User: The target is an antibiotic biosynthesis monooxygenase from Croceicoccus: MQVIVAGWIKMAGDAAPTLQSATGHIDAALAEKGCLAYEWAVYPDKPDTILVFERWDSVDTLIAHLNAEPYFAMGGHLEAAGIAGADVLCHSVTGSQNIYGNDGLIAEEIFGQRTR

The starting binder is a nanobody: EVQLVESGGGLVQPGGSLRLSCTASGMINGFSWMGWYRQAPGNQRELAATIGFFGTTKYADSVKGRFTISRDKNTVYLQMNSLKPEDTAVYYCHLKLTSLDGSSDHYWGQGTQVTVSS

Folding the sequences together gives this model.
Amino acid sequence: MQVIVAGWIKMAGDAAPTLQSATGHIDAALAEKGCLAYEWAVYPDKPDTILVFERWDSVDTLIAHLNAEPYFAMGGHLEAAGIAGADVLCHSVTGSQNIYGNDGLIAEEIFGQRTR
Amino acid sequence: EVQLVESGGGLVQPGGSLRLSCTASGMINGFSWMGWYRQAPGNQRELAATIGFFGTTKYADSVKGRFTISRDKNTVYLQMNSLKPEDTAVYYCHLKLTSLDGSSDHYWGQGTQVTVSS
């Protein structure tokens, strides 16, 4: 069962320089077994806020990451720059579907509920 | 409710070593900093060393290279080597907890005397 990690981290100052120097930590996390996505981006209208999005192929691979060097390296990188707050949750995934079909239109149903 | 349990300290000759420890009872989060502030008679309390949850360390210039702070979850250790008479002070364990909304709470230990003298 896949897990999505999603939320935001607020930095004490501008987040862009911190993320620009974090690419090595991001690459290391992407190389971990079971990492399907590992995205960290500056929030468009809040320069101190980082949007975090991760996908792991199981709870076990997320737990392994939380005990692995890339996790602590990123955490230490952010800690040194100054963390001001965070709201990051992990979500168990029971189902996934495309929102858009190959025709570019919104799917007629989302998890069995009609869109139109 | 957080409580800090300190141990270590004592009397030592110049050039000697001491190791302090401090354990926080209760909740600790990834925004926590633990360490020691020290206060000599007649002086203001000053940071000696502190360490973040992820291992970022900060030291006062006066102890850098001689003191080493380390952390294992809720327990923090201060290894004090090459002690000098000017290191004589009461050492207070300190915990900073920052909530997810950015507000901070500070907790202090009772203090541990360190005396460096012949």

Where do they meet?

Expert: At a helical stretch of the target, Y71 to A80, and the nearby loop and strand, I83 to D87. The binder's CDR2 and W33 face the helix, while its F31 and L100 reach target A86. Numbering is sequential along each chain, with no antibody scheme. All structures and binding effects here are computed, not measured.

User: With the starting binder as the template, what do G30->R, F31->I and T56->R do?

Expert: The predicted effect is strongly negative. In the template, G30 grazes target E79, F31 rests against target I83 and A86, and T56 hydrogen-bonds to E79. The mutant has no reliable placement, and no single mutation can be blamed.

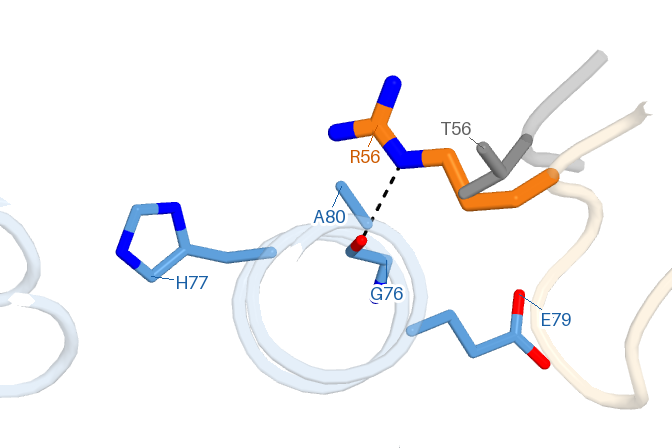
T56->R near target G76, H77, E79 and A80, with the old side chain gray, the new one orange and target residues blue. Throughout, dashed lines are the polar contacts of just the one model drawn; the text goes by what most predictions agree on, which may be fewer bonds.

User: What about T56->P with L100->E?

Expert: Their predicted effect is negative, and the binding mode becomes uncertain. Proline lacks the backbone NH and hydroxyl that T56 can offer target E79, while glutamate puts a charge where L100 meets target A86. Either could contribute.

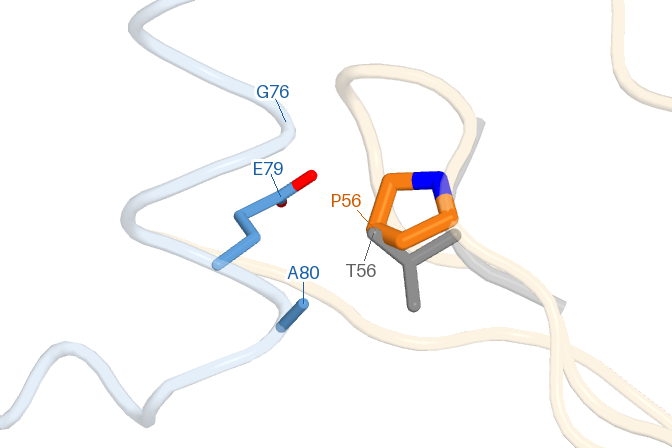
T56->P beside target G76, E79 and A80.

User: And G30->L, F31->M and G52->T?

Expert: This mutant has a large negative predicted effect. Both glycines lie at the edge of target E79, and F31 covers target I83 and A86. No dependable pose remains, perhaps because of crowding or the lost ring.

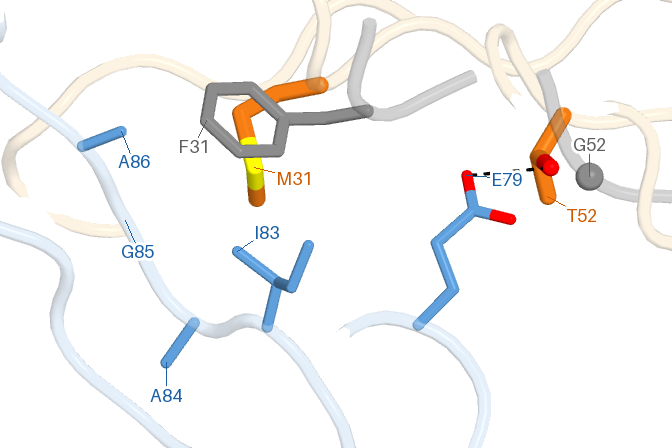
F31->M and G52->T with target E79 and I83 to A86.

User: How does F54->P fare alone?

Expert: The predicted effect is sharply negative. F54 in CDR2 lies across target Y71, F72, G75, G76 and E79, and its backbone hydrogen-bonds to E79. Helical glycines leave a flat surface suited to a ring. Proline removes both ring and NH, which probably explains why the mutant finds no clear pose.

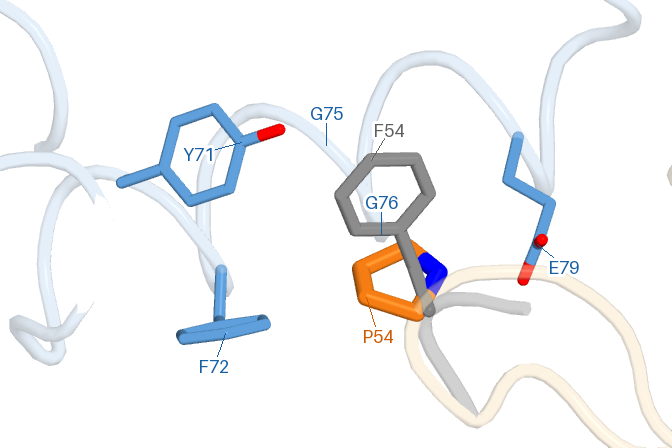
F54->P, laid onto the template's pose, with target Y71, F72, G75, G76 and E79.

User: What does G52->R do?

Expert: Its predicted effect is strongly negative, with no trustworthy placement. G52 only brushes target E79, but it leads into the CDR2 turn whose backbone holds that carboxylate. Despite its complementary charge, arginine may crowd or reshape the turn.

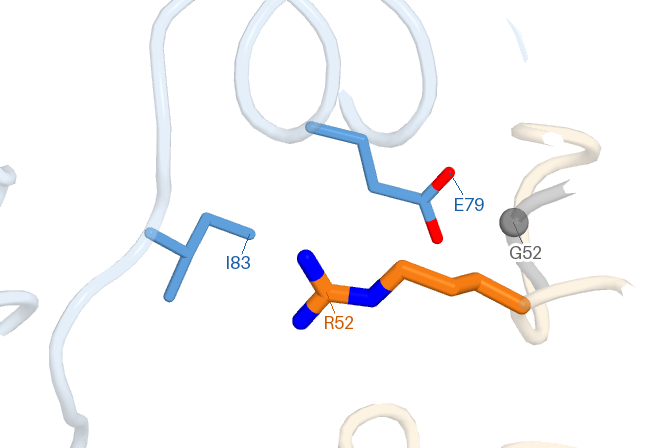
G52->R near target E79 and I83.

User: What about G102->H, in CDR3?

Expert: The predicted effect is neutral. Glycine skims target A84, whereas histidine leans against target K10 and hydrogen-bonds to it. The new contacts bring no evident gain, so the template stays.

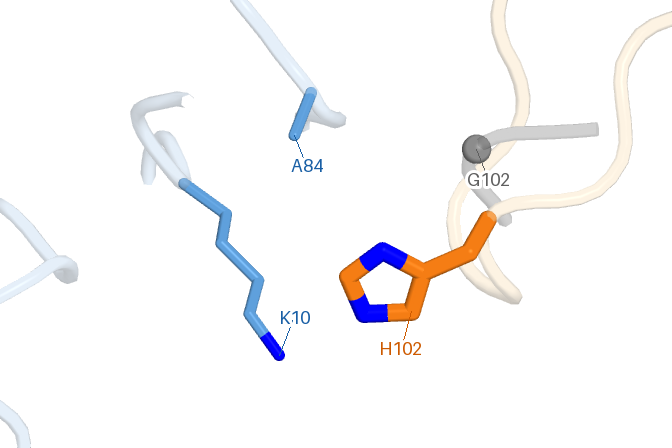
G102->H with target K10 and A84.

User: And G52->N, F53->L and G102->V?

Expert: Together they have a large negative predicted effect and leave the pose unresolved. F53 bonds to target E79 through its backbone, which leucine could also do, and G102 is marginal at target A84. Losing G52 is a plausible cause, though it isn't isolated.

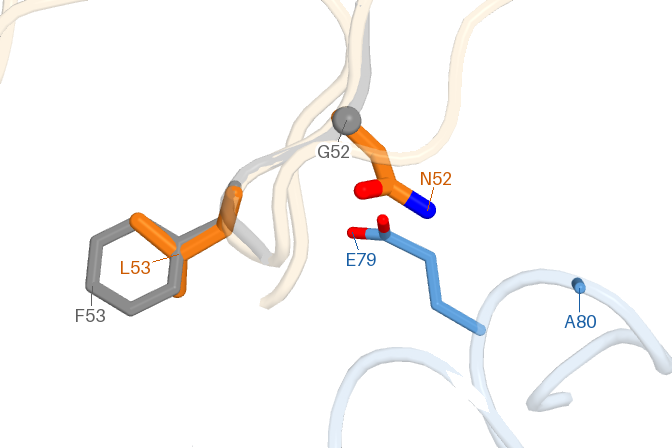
F53->L and G52->N, laid onto the template's pose, near target E79 and A80.

User: What happens with T56->K alone?

Expert: The predicted effect is heavily negative, and no convincing complex forms. T56 fits against target E79 and A80, bonding to E79 through both backbone and side chain. A short, well-placed hydroxyl seems to serve this carboxylate better than a long, flexible cation.

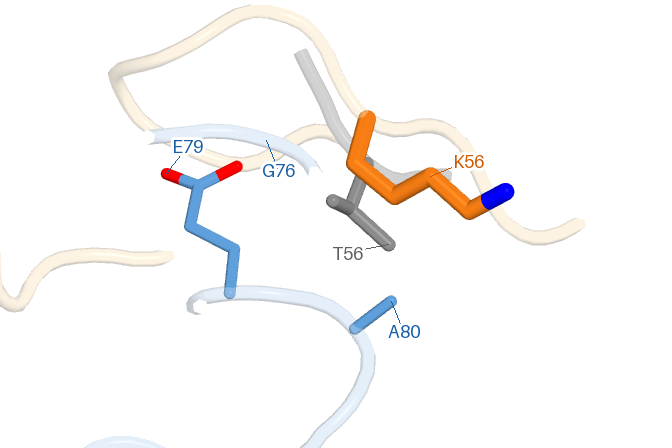
T56->K beside target G76, E79 and A80.

User: How about F54->I with L100->R?

Expert: For this pair the predicted effect is strongly negative. Branched isoleucine may cover the target helix less well than the flat F54, and arginine replaces a nonpolar contact with target A86. Without a reliable pose, the two can't be separated.

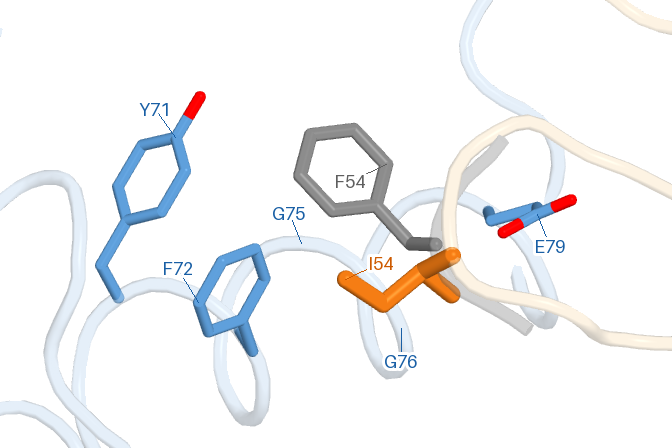
F54->I with target Y71, F72, G75, G76 and E79.

User: And F54->Y, T56->K and L100->Y?

Expert: The predicted effect is very negative, with the contacts at the target helix and A86 no longer defined. T56->K does comparable damage alone, so this says little about either tyrosine.

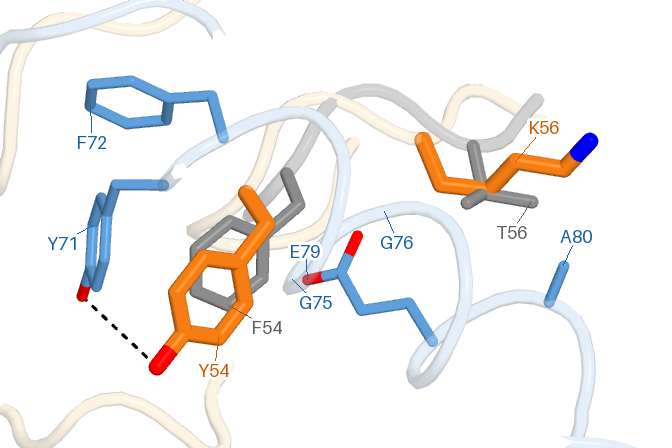
F54->Y and T56->K with target Y71, F72, G75, G76, E79 and A80.

User: What do G52->A and D101->S do?

Expert: They have a negative predicted effect, leaving the placement in doubt. D101 has no stable target contact in this template, while G52 borders target E79. Even a methyl group may disturb the CDR2 turn, although D101->S could also matter.

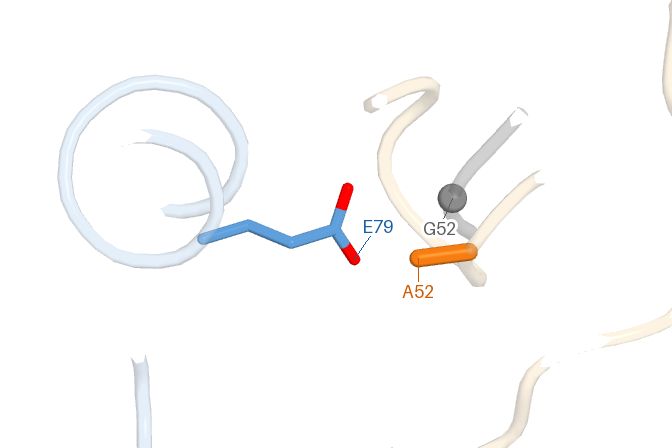
G52->A next to target E79.

User: What about G30->Y?

Expert: The predicted effect is essentially nil. This CDR1 position trades a glancing contact with target E79 for a ring against target Y71. There appears to be room for bulk but no reward, and the template keeps G30.

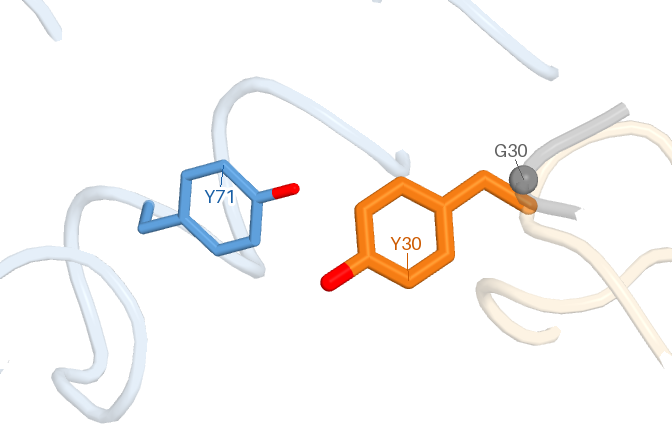
G30->Y with target Y71.

User: And L100->N?

Expert: The predicted effect is positive, and this mutant becomes the template. Leucine sits against target A86, whereas asparagine only brushes target G85, A86 and D87. A small polar residue may suit this strand better, but the contacts don't explain the gain.

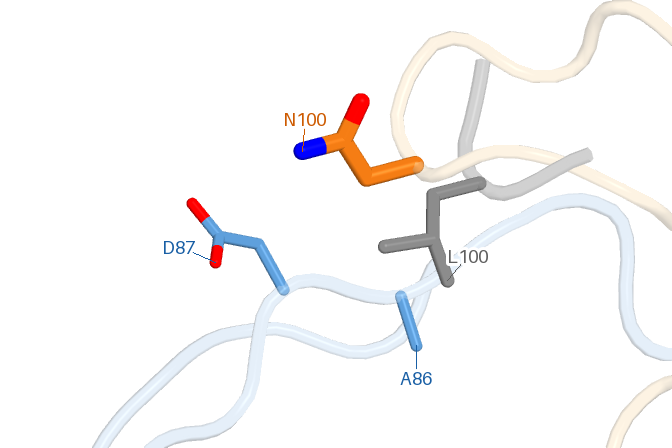
L100->N beside target A86 and D87.

User: On that template, what do F31->Y, T56->P and G102->E do?

Expert: Their predicted effect is strongly negative, and the pose is no longer credible. F31 meets target I83 and A86, and G102 skirts target A84. I suspect proline most, since it cannot donate the hydrogen bonds T56 makes to target E79, but it isn't tested alone.

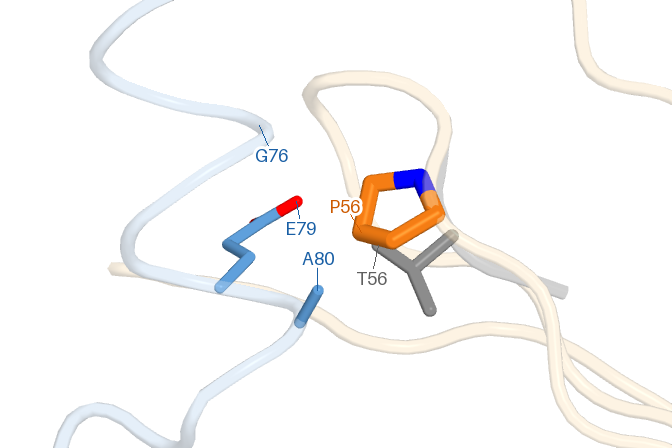
T56->P with target G76, E79 and A80.

User: What does G102->H do alongside N100?

Expert: Its predicted effect is neutral here too. Where glycine grazes target A84, histidine now settles against target W8. Its shifting partners suggest it has no fixed niche, and it is not carried forward.

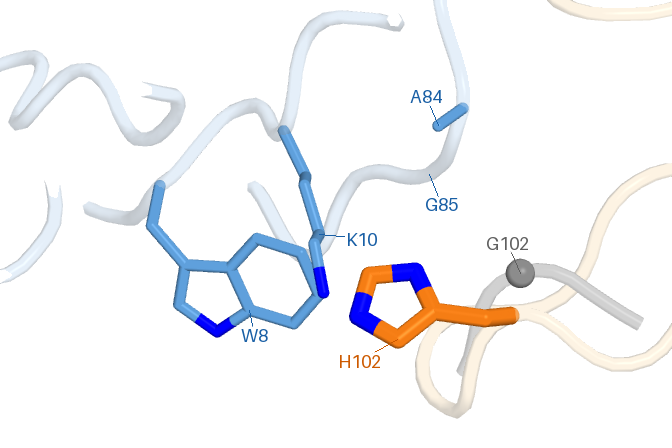
G102->H with target W8, K10, A84 and G85.

User: And T98->I, S99->G and G102->H together?

Expert: This combination has a positive predicted effect and becomes the template. T98 only skims target A84 and G85, whereas I98 nestles against target I83 and G85. A faint contact between S99 and target A86 becomes a backbone-to-backbone hydrogen bond with G99, and H102 moves from the edge of target A84 to lie against target K10. Glycine may let CDR3 align with the strand while isoleucine adds nonpolar surface. Histidine alone is neutral, but the credit can't be divided further.

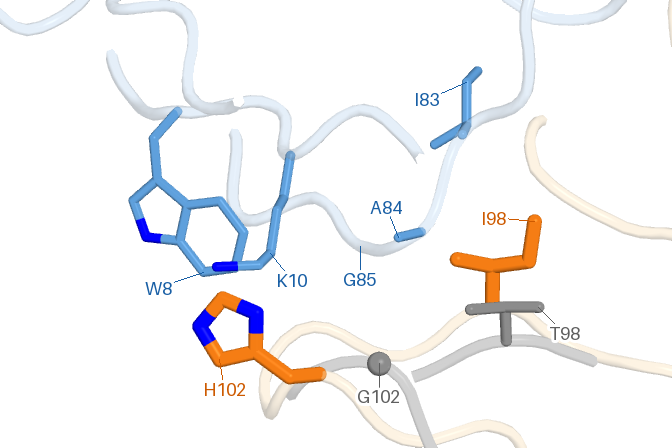
G102->H and T98->I with target W8, K10, I83, A84 and G85.

User: What about F31->Y with L97->R?

Expert: The predicted effect is positive, so both enter the template. F31 contacts target I83 and A86; Y31 keeps I83, leans on target E79 and hydrogen-bonds to it. Position 97 makes no lasting target contact before or after. The added hydroxyl is the likelier cause, though arginine could act indirectly.

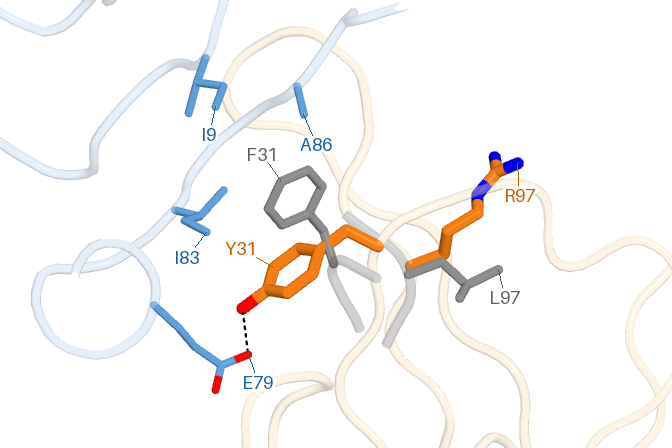
F31->Y and L97->R with target I9, E79, I83 and A86.

User: And G52->L with F53->H?

Expert: The predicted effect is strongly negative, with no well-defined complex. G52 borders target E79 and the F53 backbone bonds to it. As with the other replacements of G52, a distorted turn is plausible, but histidine may share the blame.

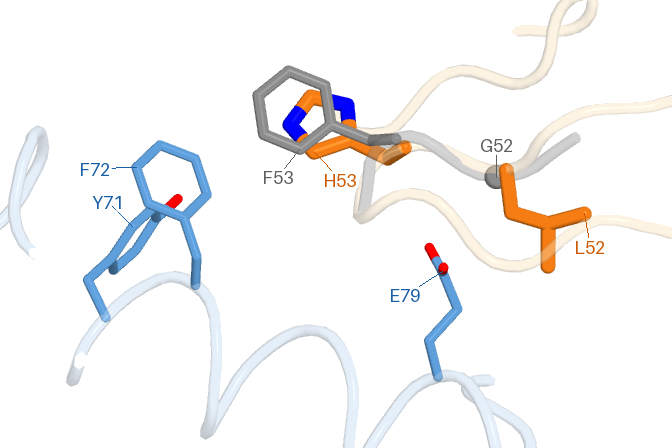
F53->H and G52->L near target Y71, F72 and E79.

User: Which design is best overall?

Expert: The template carrying F31->Y, L97->R, T98->I, S99->G, L100->N and G102->H. It is predicted to bind far better than the starting binder, with a confidently modelled interface.

Its sequence is: EVQLVESGGGLVQPGGSLRLSCTASGMINGYSWMGWYRQAPGNQRELAATIGFFGTTKYADSVKGRFTISRDKNTVYLQMNSLKPEDTAVYYCHLKRIGNDHSSDHYWGQGTQVTVSS

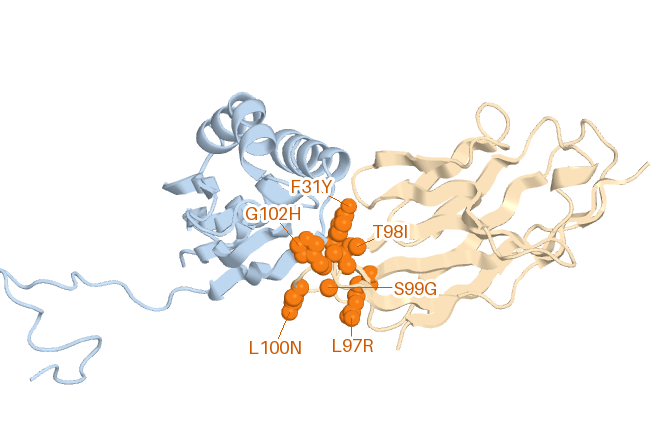
The whole final complex, with the target pale blue, the binder pale orange and side chains that differ from the start as orange spheres.

User: What does this target want from a binder?

Expert: The predictions favor surrounding target E79 with neutral hydrogen-bond donors: the binder's backbone from F53 to T56, and the hydroxyls of T56 and Y31, with W33 alongside. They also favor a flat aromatic at binder position 54, over target G75 and G76, and glycine at 52.

Along the target strand, the favored CDR3 has nonpolar I98 against A84 and G85, flexible G99 bonding backbone to backbone with A86, and small, polar N100 against D87. In the final model, binder H102 also makes a backbone bond with target A84, and binder D101 forms a salt bridge with target K10.

The predictions argue against proline in the CDR2 turn, side chains at 52, and long cations at 52 or 56, although only F54->P, G52->R and T56->K are tested singly there. Extra peripheral contacts, such as those from Y30 or H102 alone, bring no predicted gain.